Recognition of a cyanobacterial DUF4160 protein by an antibody Fv

The surface covered by the binder ran along a short strand, through a lysine-bearing loop and onto a helix of the target, a DUF4160 domain-containing protein from Cyanobacteriota. Every structure described here was computed, and every verdict on binding came from a prediction about the interface, not from a measurement.

Target: MSKVLEDRKNNLFIYIYSDDHLPPHVHVFVGRKKSRSDKDIKISIGNDAIAPEILAAHPKIKNTDIRKAWELVADHQDELLIKWEEIHGSEKMEKGDH

Starting Fv: VH: QVQLQESGPGLVKPSETLSLTCTVSGGSILVSLVFWTWIRQSPGKGLEWIGHIRKNGKTNYNPSLKSRLTISIDTSKTQFSLKLSSVTAADTAIYYCVRVDLLLGMHIWGQGTMVTVSS VL: DIQMTQSPSSLSASVGDRVTITCQASQDASENFNWYQQKPGKAPKLLIYDDDKLATGVPSRFSGSGSGTDFTFTISSLQPEDIATYFCQHASWDGSAFGGGTKVEIK

A model of the two together, with the target as the first chain:
């Protein structure tokens, strides 16, 4: 699990889990993650042709935070896709590809 | 200008299935952060949220109606629909379809359609 | 399963009066709380969203306040066109509930 982006103004923190499967997605937390059971918003990252999608959101998360989380992911799609590939490709780095 | 219009029978017999369609015009039904929503209003219960569907087909239902309720989306017809089985007089209400937009804090309501459950 | 207790169920006031309507939620409803106006024969109209934000085109005499479980809707100076029924609503990602409504009349 890696924190890959934060927006302190909106108190949002984005994580990518190394054991998650496709499609490329992030977990967004409201406030610093303090425990494993902290509430999250799961958002597919999308790309320049496909907008992000809310895959799941904890019922206690405020609507204003869901909106801000979606916008944060939409504004950083390219960066988040790069970080997704870095995290999920790091265990499969090929030797001698140079 | 997105507009919503309810359609379906105004009279339904007890024990039968109430079926309504909401037609969306002036915009796409495939919109992120929009809940395609059914709400009803009756003298006995006032305003009651029935449930909603998103563009990916995921639904959430009012627990009190969940066992009798199906909400569906048809992207080819730009429509979403409501089916409520085993109706009784308690299901008599004005039914609204509503576009709930979380990004803009905006709701677009249909005009409403009266449904009466009677023999 | 959030439940809403709205009060009063009806009220009468004079033009120019300050009108206050309250809703109590059975659990925390902060940042998910809306207020609606409904006139006879019409669909409800959103006035206030996210507790205290004024919807587009809504006059500034309408306001919302509160947090947690206690929410208040205020009309600072009642106008003749404000005769309507007003509803509170909690709306979350997976569900929504409305208050019972408050009918507002002019004396």
């Amino acid at each position: 699990m890696s924190k890959v982006l934060e927006d302190r103004k909106n108190n949002l923190f984005i994580y990518i889990y190394s054991d998650d499967h496709l499609p490329p997605h992030v977990h967004v937390f409201v406030g610093r993650k303090k425990s494993r059971s902290d509430k999250d918003i799961k958002i597919s990252i999308g790309n320049d042709a496909i907008a992000p999608e809310i895959l799941a959101a904890h019922p206690k998360i405020k609507n204003t935070d869901i909106r801000k989380a979606w916008e944060l992911v939409a504004d950083h799609q390219d960066e988040l896709l790069i970080k997704w590939e870095e995290i999920h490709g790091s265990e499969k780095m090929e030797k001698g590809d140079h | 200008q997105v507009q919503l219009q309810e359609s379906g029978p105004g009279l339904v017999k007890p024990s039968e299935t109430l079926s309504l369609t909401c037609t969306v015009s002036g915009g796409s039904i495939l919109v992120s952060l929009v809940f395609w929503t059914w709400i009803r209003q009756s003298p006995g219960k006032g305003l009651e949220w029935i449930g909603h569907i998103r563009k990916n087909g995921k639904t959430n239902y009012n627990p009190s109606l969940k066992s009798r309720l199906t909400i569906s989306i048809d992207t080819s017809k730009t429509q979403f629909s409501l089916k409520l089985s085993s109706v009784t007089a308690a299901d008599t209400a004005i039914y609204y379809c509503v576009r709930v937009d979380l990004l803009l804090g905006m709701h677009i309501w249909g005009q409403g359609t009266m449904v009466t459950v009677s023999s | 399963d959030i439940q809403m207790t709205q009060s009063p169920s009806s009220l009468s006031a004079s033009v120019g009066d300050r009108v206050t309507i309250t809703c109590q939620a059975s659990q925390d409803a902060s940042e998910n709380f809306n207020w609606y106006q409904q006139k006879p024969g019409k669909a409800p109209k959103l006035l206030i969203y996210d507790d205290d934000k004024l919807a587009t085109g809504v006059p500034s005499r309408f306001s919302g306040s509160g947090s947690g479980t206690d929410f208040t809707f205020t009309i600072s100076s009642l106008q003749p066109e404000d005769i309507a029924t007003y509803f509170c609503q909690h709306a979350s990602w997976d569900g929504s509930a409305f208050g019972g409504g408050t009918k507002v009349e002019i004396k």

Numbering is sequential along each chain. Binder residues carry the prefix VH or VL, and residues without one belong to the target.

At the start, VH Ser32 and VH Lys55 engaged Glu53 on the strand. VH Leu33 and VL Trp93 shared Ile54, while VH Leu102 and VH Leu103 lay along the helix. The first VL loop met Lys60 and Lys62, and VL Asp50 paired with Arg67. Each mutant was made from the current lead, initially this design, and compared with it.

With VH L33I and VH L102V, predicted affinity fell. VH Leu33 had rested against Ile54 and Trp70, and VH Leu102 against Asn63, its backbone hydrogen-bonded to Arg67. The mutant could not be placed reliably, so its contacts were unknown. Both new side chains branch next to the backbone, which may have suited these sites less well than leucine.

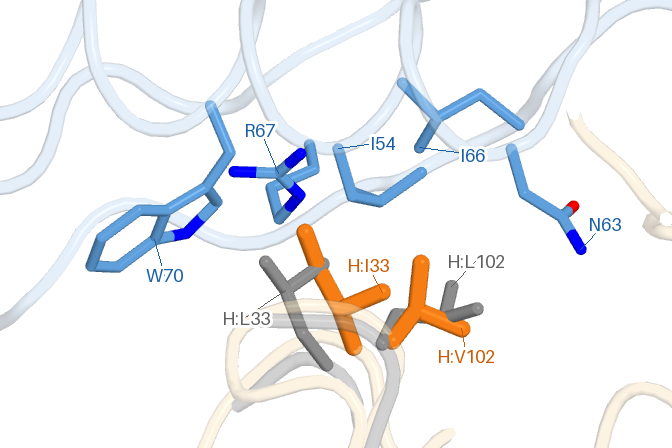
VH L33I and VH L102V near Ile54, Asn63, Ile66, Arg67 and Trp70, with old side chains gray, new ones orange and target residues blue. In every panel, a dashed line is a polar contact in that particular model; only those that persist from model to model count as bonds in the text.

Combining VH L103I, VL D28H and VL N32A sent computed binding far down. The old residues had supplied, respectively, packing against Arg67 and Trp70, a salt bridge to Lys62, and a hydrogen bond to the Asn63 backbone. No dependable model of the complex emerged. Losing an acid and an amide beside the basic loop was a plausible cause, though the reshaped leucine could also have contributed.

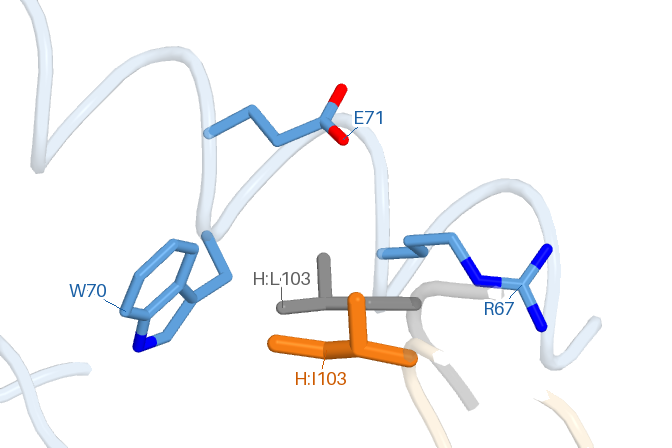
VH L103I beside Arg67, Trp70 and Glu71.

The pair VL A91M and VL S92N was expected to enhance affinity, and the mutant became the current lead. VL Met91 kept the backbone hydrogen bond that alanine had made to Asn63. VL Ser92 had only grazed Pro59 and Asn63, whereas the longer asparagine hydrogen-bonded to the Pro59 backbone. That bond may have helped, but a contribution from methionine could not be excluded.

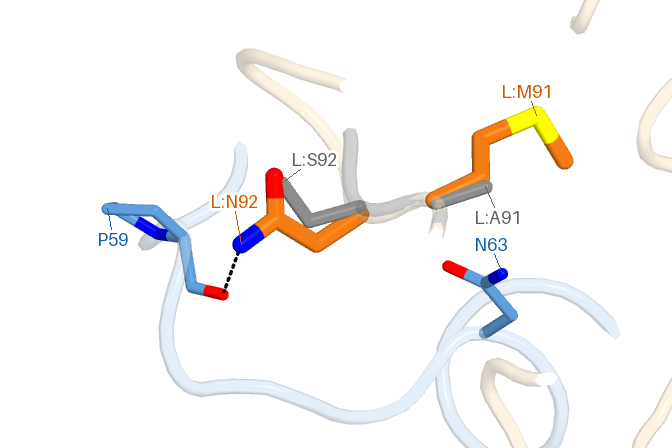
VL S92N and VL A91M with Pro59 and Asn63.

When VH L102F and VL S30L were added, predicted affinity rose, and both swaps were carried forward. VH Phe102 retained the backbone bond to Arg67 and spread its packing from Asn63 to Ile66 and Arg67. VL Leu30 gave up serine's backbone bond to Lys62 and leaned on Lys60. Lysine and arginine have long hydrocarbon stems, so both swaps probably buried more nonpolar surface. In this lead, VL Glu31 formed the salt bridge to Lys62, while VL Asp28 and VL Asn92 touched the target only lightly.

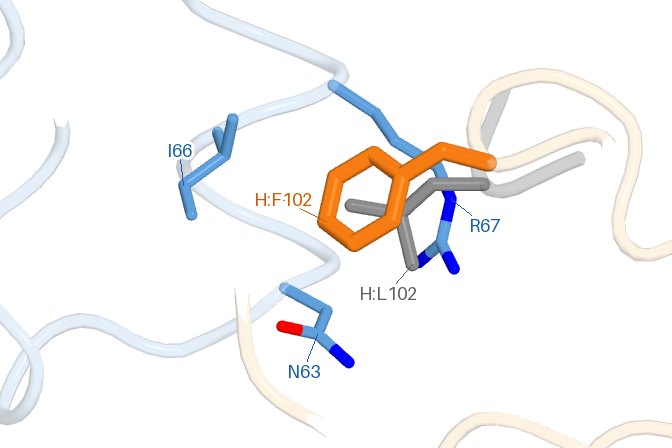
VH L102F with Asn63, Ile66 and Arg67.

VH F102W with VL D28V was expected to reduce affinity sharply. The lead had phenylalanine fitted against the helix and VL Asp28 just brushing Lys60, but the mutant's position was too uncertain to read. The larger indole may have overfilled the helix site, and valine removed a negative charge near the loop lysines.

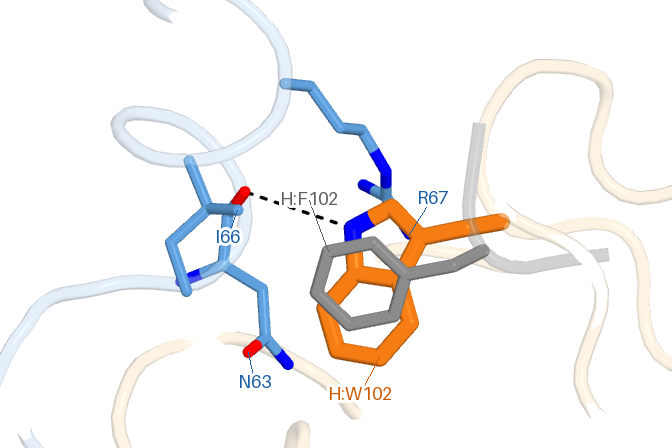
VH F102W with Asn63, Ile66 and Arg67.

Computed binding went down with VL E31Q and VL N92L. The neutral glutamine lost the salt bridge to Lys62 and kept only a glancing contact. VL Leu92 skimmed Pro59 and Asn63 much as asparagine had. The missing charge was the likelier explanation, and new packing of VH Leu103 on Arg67 did not make up the difference.

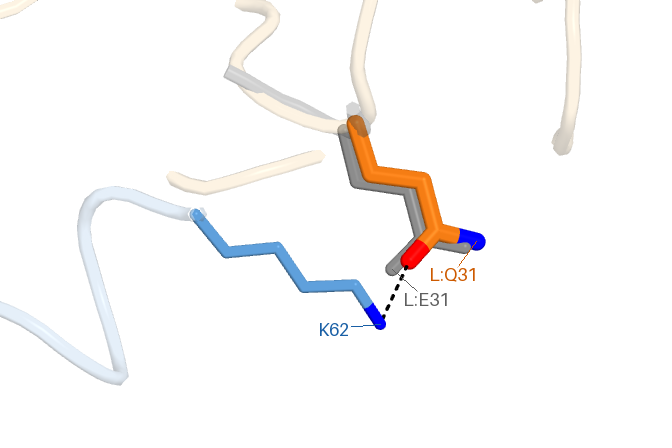
VL E31Q beside Lys62.

For VH S32A and VL D28T, predicted affinity dropped. Alanine lacks the hydroxyl with which VH Ser32 had hydrogen-bonded to Glu53, and it scarcely reached that residue. VL Thr28 stayed as marginal to Lys60 as aspartate had been. Although VH Leu103 gained contact with Arg67 and VL Glu31 with Lys62, the lost bond or the lost charge apparently mattered more.

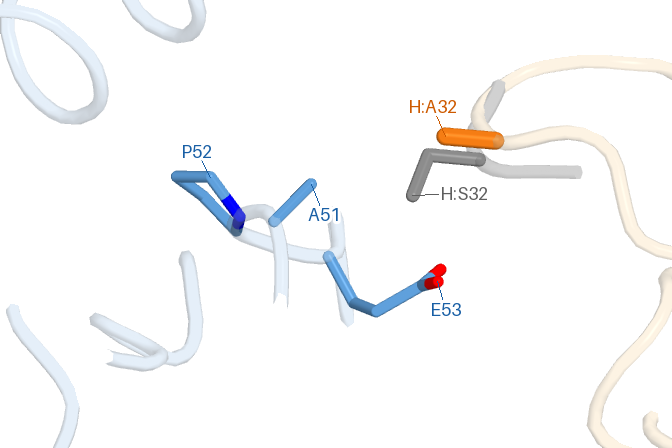
VH S32A near Ala51, Pro52 and Glu53.

The mutant carrying VH K55H and VL N32H was expected to reduce affinity. VH His55 still lay against Glu53, but a hydrogen bond replaced the salt bridge. VL His32 reproduced asparagine's packing on Lys62 and Asn63 and its bond to the Asn63 backbone. On the helix, VH Phe102 lost its packing on Arg67 as VH Leu103 took up contact there. Histidine is mostly uncharged, so weaker attraction to Glu53 was one possible cost.

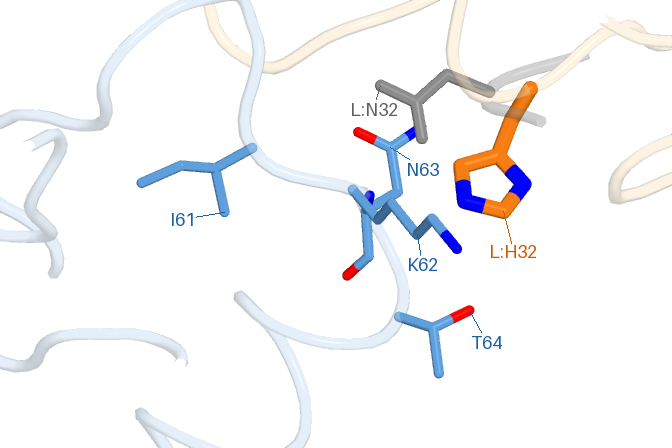
VL N32H with Ile61, Lys62, Asn63 and Thr64.

Pairing VH F102W with VL D28N made predicted affinity fall steeply. Tryptophan touched Asn63 and Ile66 but lost phenylalanine's packing and backbone bond to Arg67, and VH Lys55 no longer packed against Glu53. VL Asn28, like aspartate, only brushed Lys60. An oversized ring disturbing the fit would account for both tryptophan mutants, although each also lacked the acid at VL position 28.

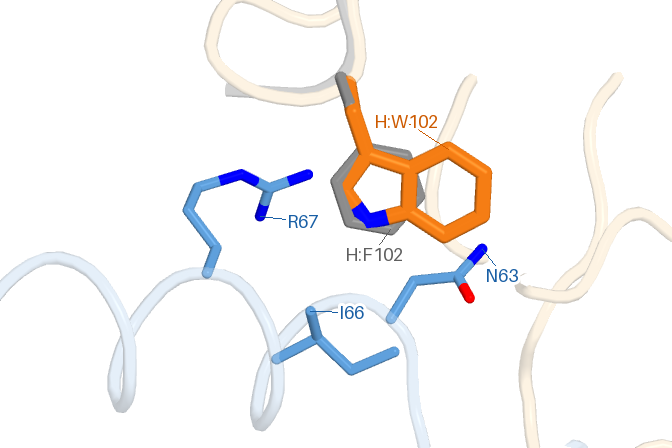
VH F102W against Asn63, Ile66 and Arg67.

VL N32H together with VL D50Y drove computed binding far down. No trustworthy arrangement was found to compare with the lead, in which VL Asn32 met Lys62 and Asn63 and VL Asp50 formed a salt bridge with Arg67. Since histidine had earlier preserved asparagine's contacts, suspicion fell mainly on tyrosine, which put a bulky neutral ring in place of the arginine's charge partner.

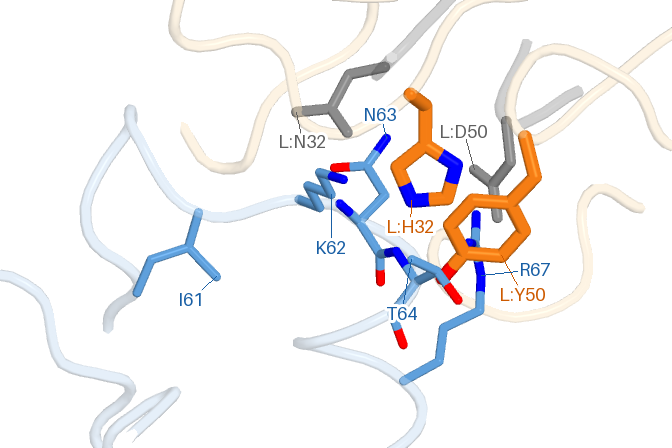
VL N32H and VL D50Y, laid onto the earlier design's pose, with Ile61, Lys62, Asn63, Thr64 and Arg67.

A large fall in predicted affinity followed VH L103F, VL Y49S and VL W93D. In the lead, VH Leu103 lay against Trp70 and Glu71, the framework residue VL Tyr49 grazed Arg67, and VL Trp93 covered Ile54 and Ala57. The mutant's contacts could not be established. Aspartate is a poor cover for a nonpolar patch, which made the loss of tryptophan a likely, though unisolated, cause.

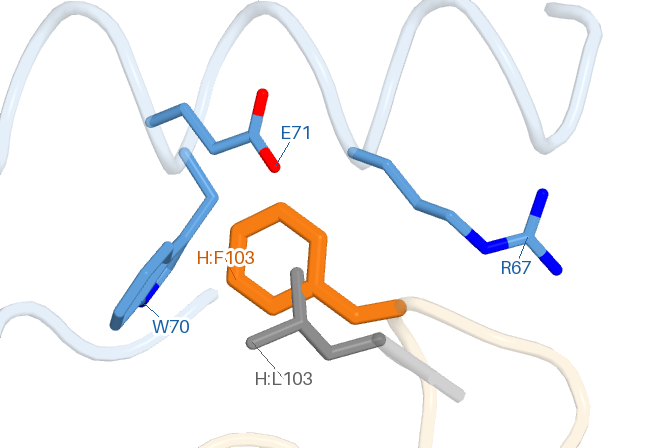
VH L103F, laid onto the earlier design's pose, with Arg67, Trp70 and Glu71.

VH K55R and VL D94R were together expected to reduce affinity greatly. VH Lys55 had paired with Glu53, and VL Asp94 had sat at the fringe by Ala57 and Pro59. The modelling did not settle on a placement. Arginine's broader head may have fitted poorly at Glu53, or the charge reversal may have been unfavorable near the basic loop.

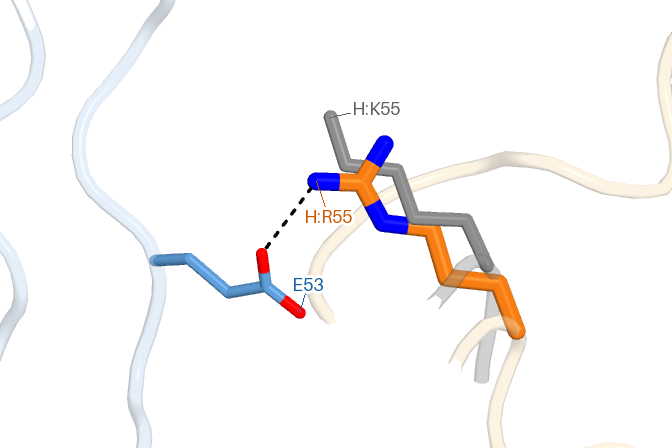
VH K55R beside Glu53.

With VL E31D, VL N32H and VL F33L, computed binding went up, and this mutant became the current lead. The shorter VL Asp31 traded the Lys62 salt bridge for packing on Lys62 and Asn63, with hydrogen bonds to Thr64 and the backbone of Asn63 and Thr64. An acid is well suited to the exposed backbone amides at the start of a helix. VL His32 stayed against Asn63 but bonded to the Ile61 backbone, and neither residue at VL position 33 made steady contact. VL Asp28 also gained a backbone bond to Lys60, and VL Asp50 a bond to Thr64. The gain seemed to come from this rearranged network as a whole.

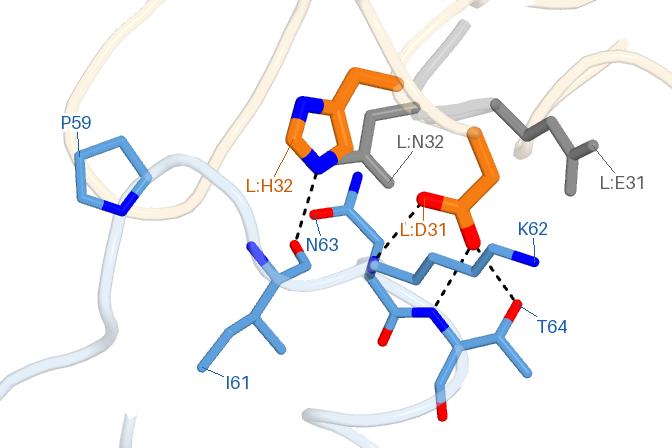
VL N32H and VL E31D with Pro59, Ile61, Lys62, Asn63 and Thr64.

Predicted affinity declined with VH K58S and VH G105V. VH Lys58 had reached the Leu55 backbone with a hydrogen bond, which serine was probably too short to make. VH position 105 had no steady contact either way, though valine may have constrained its loop. VH Lys55 also lost its packing on Glu53, while VL His32 gained a bond to Asn63.

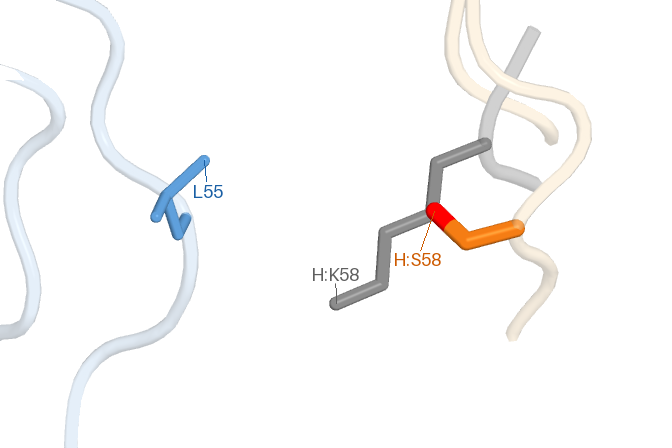
VH K58S beside Leu55.

VH K55H, VH L104T and VL D94Q left computed binding essentially unchanged, and the current lead was kept. Histidine again exchanged the Glu53 salt bridge for a hydrogen bond, and VH position 104 remained without steady contact. VL Gln94 went beyond aspartate's faint touch, bonding to the Ala57 backbone and resting on Pro59. A gain there may have offset a loss at Glu53.

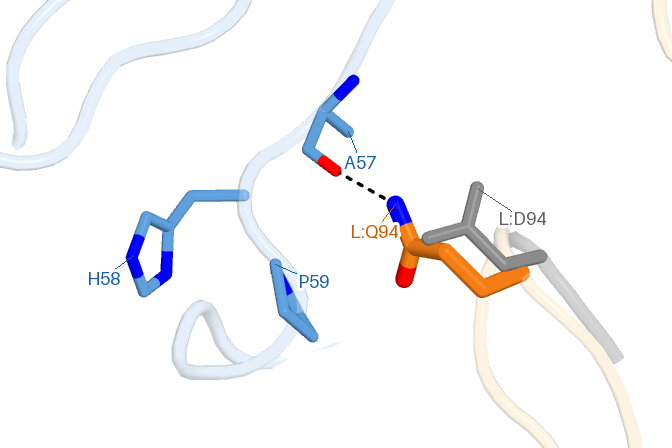
VL D94Q with Ala57, His58 and Pro59.

The best design overall thus carried VH L102F and the VL swaps S30L, E31D, N32H, F33L, A91M and S92N. Its predicted affinity was far above that of the starting Fv, and its interface was modelled with moderate confidence.

Final Fv: VH: QVQLQESGPGLVKPSETLSLTCTVSGGSILVSLVFWTWIRQSPGKGLEWIGHIRKNGKTNYNPSLKSRLTISIDTSKTQFSLKLSSVTAADTAIYYCVRVDFLLGMHIWGQGTMVTVSS VL: DIQMTQSPSSLSASVGDRVTITCQASQDALDHLNWYQQKPGKAPKLLIYDDDKLATGVPSRFSGSGSGTDFTFTISSLQPEDIATYFCQHMNWDGSAFGGGTKVEIK

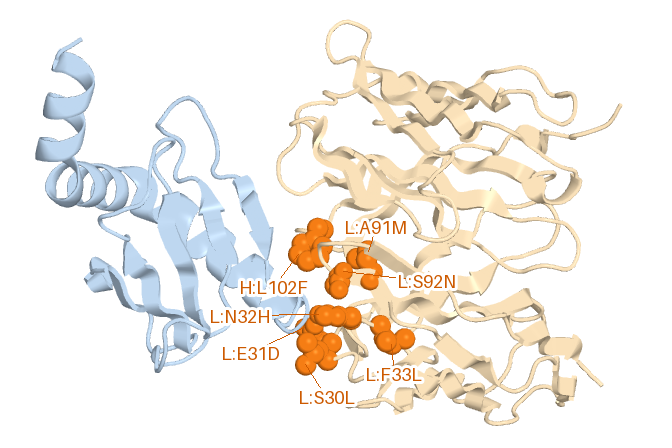
The whole final complex, with the target pale blue, the binder pale orange and side chains that differ from the start as orange spheres.

Because swaps were always made in groups, the preferences at single positions remained inferences. Along the strand, the predictions favored hydrogen-bond donors and positive charge: VH Ser32, VH Arg54 and VH Lys55 at Glu53, and VH Lys58 at the Leu55 backbone. Around Ile54, Ala57 and Trp70 they favored nonpolar cover from VH Leu33, VH Leu103 and VL Trp93, with phenylalanine at VH position 102 spanning Asn63, Ile66 and Arg67. At the loop and the start of the helix, they favored VL Leu30 against Lys60 and Ile61, acids at VL positions 28, 31 and 50, and VL His32 in the company of VL Asp31. They weighed against mutants with tryptophan at VH position 102, β-branched replacements for the contact leucines, loss of those acids or of VL Trp93, or arginines introduced together at VH position 55 and VL position 94.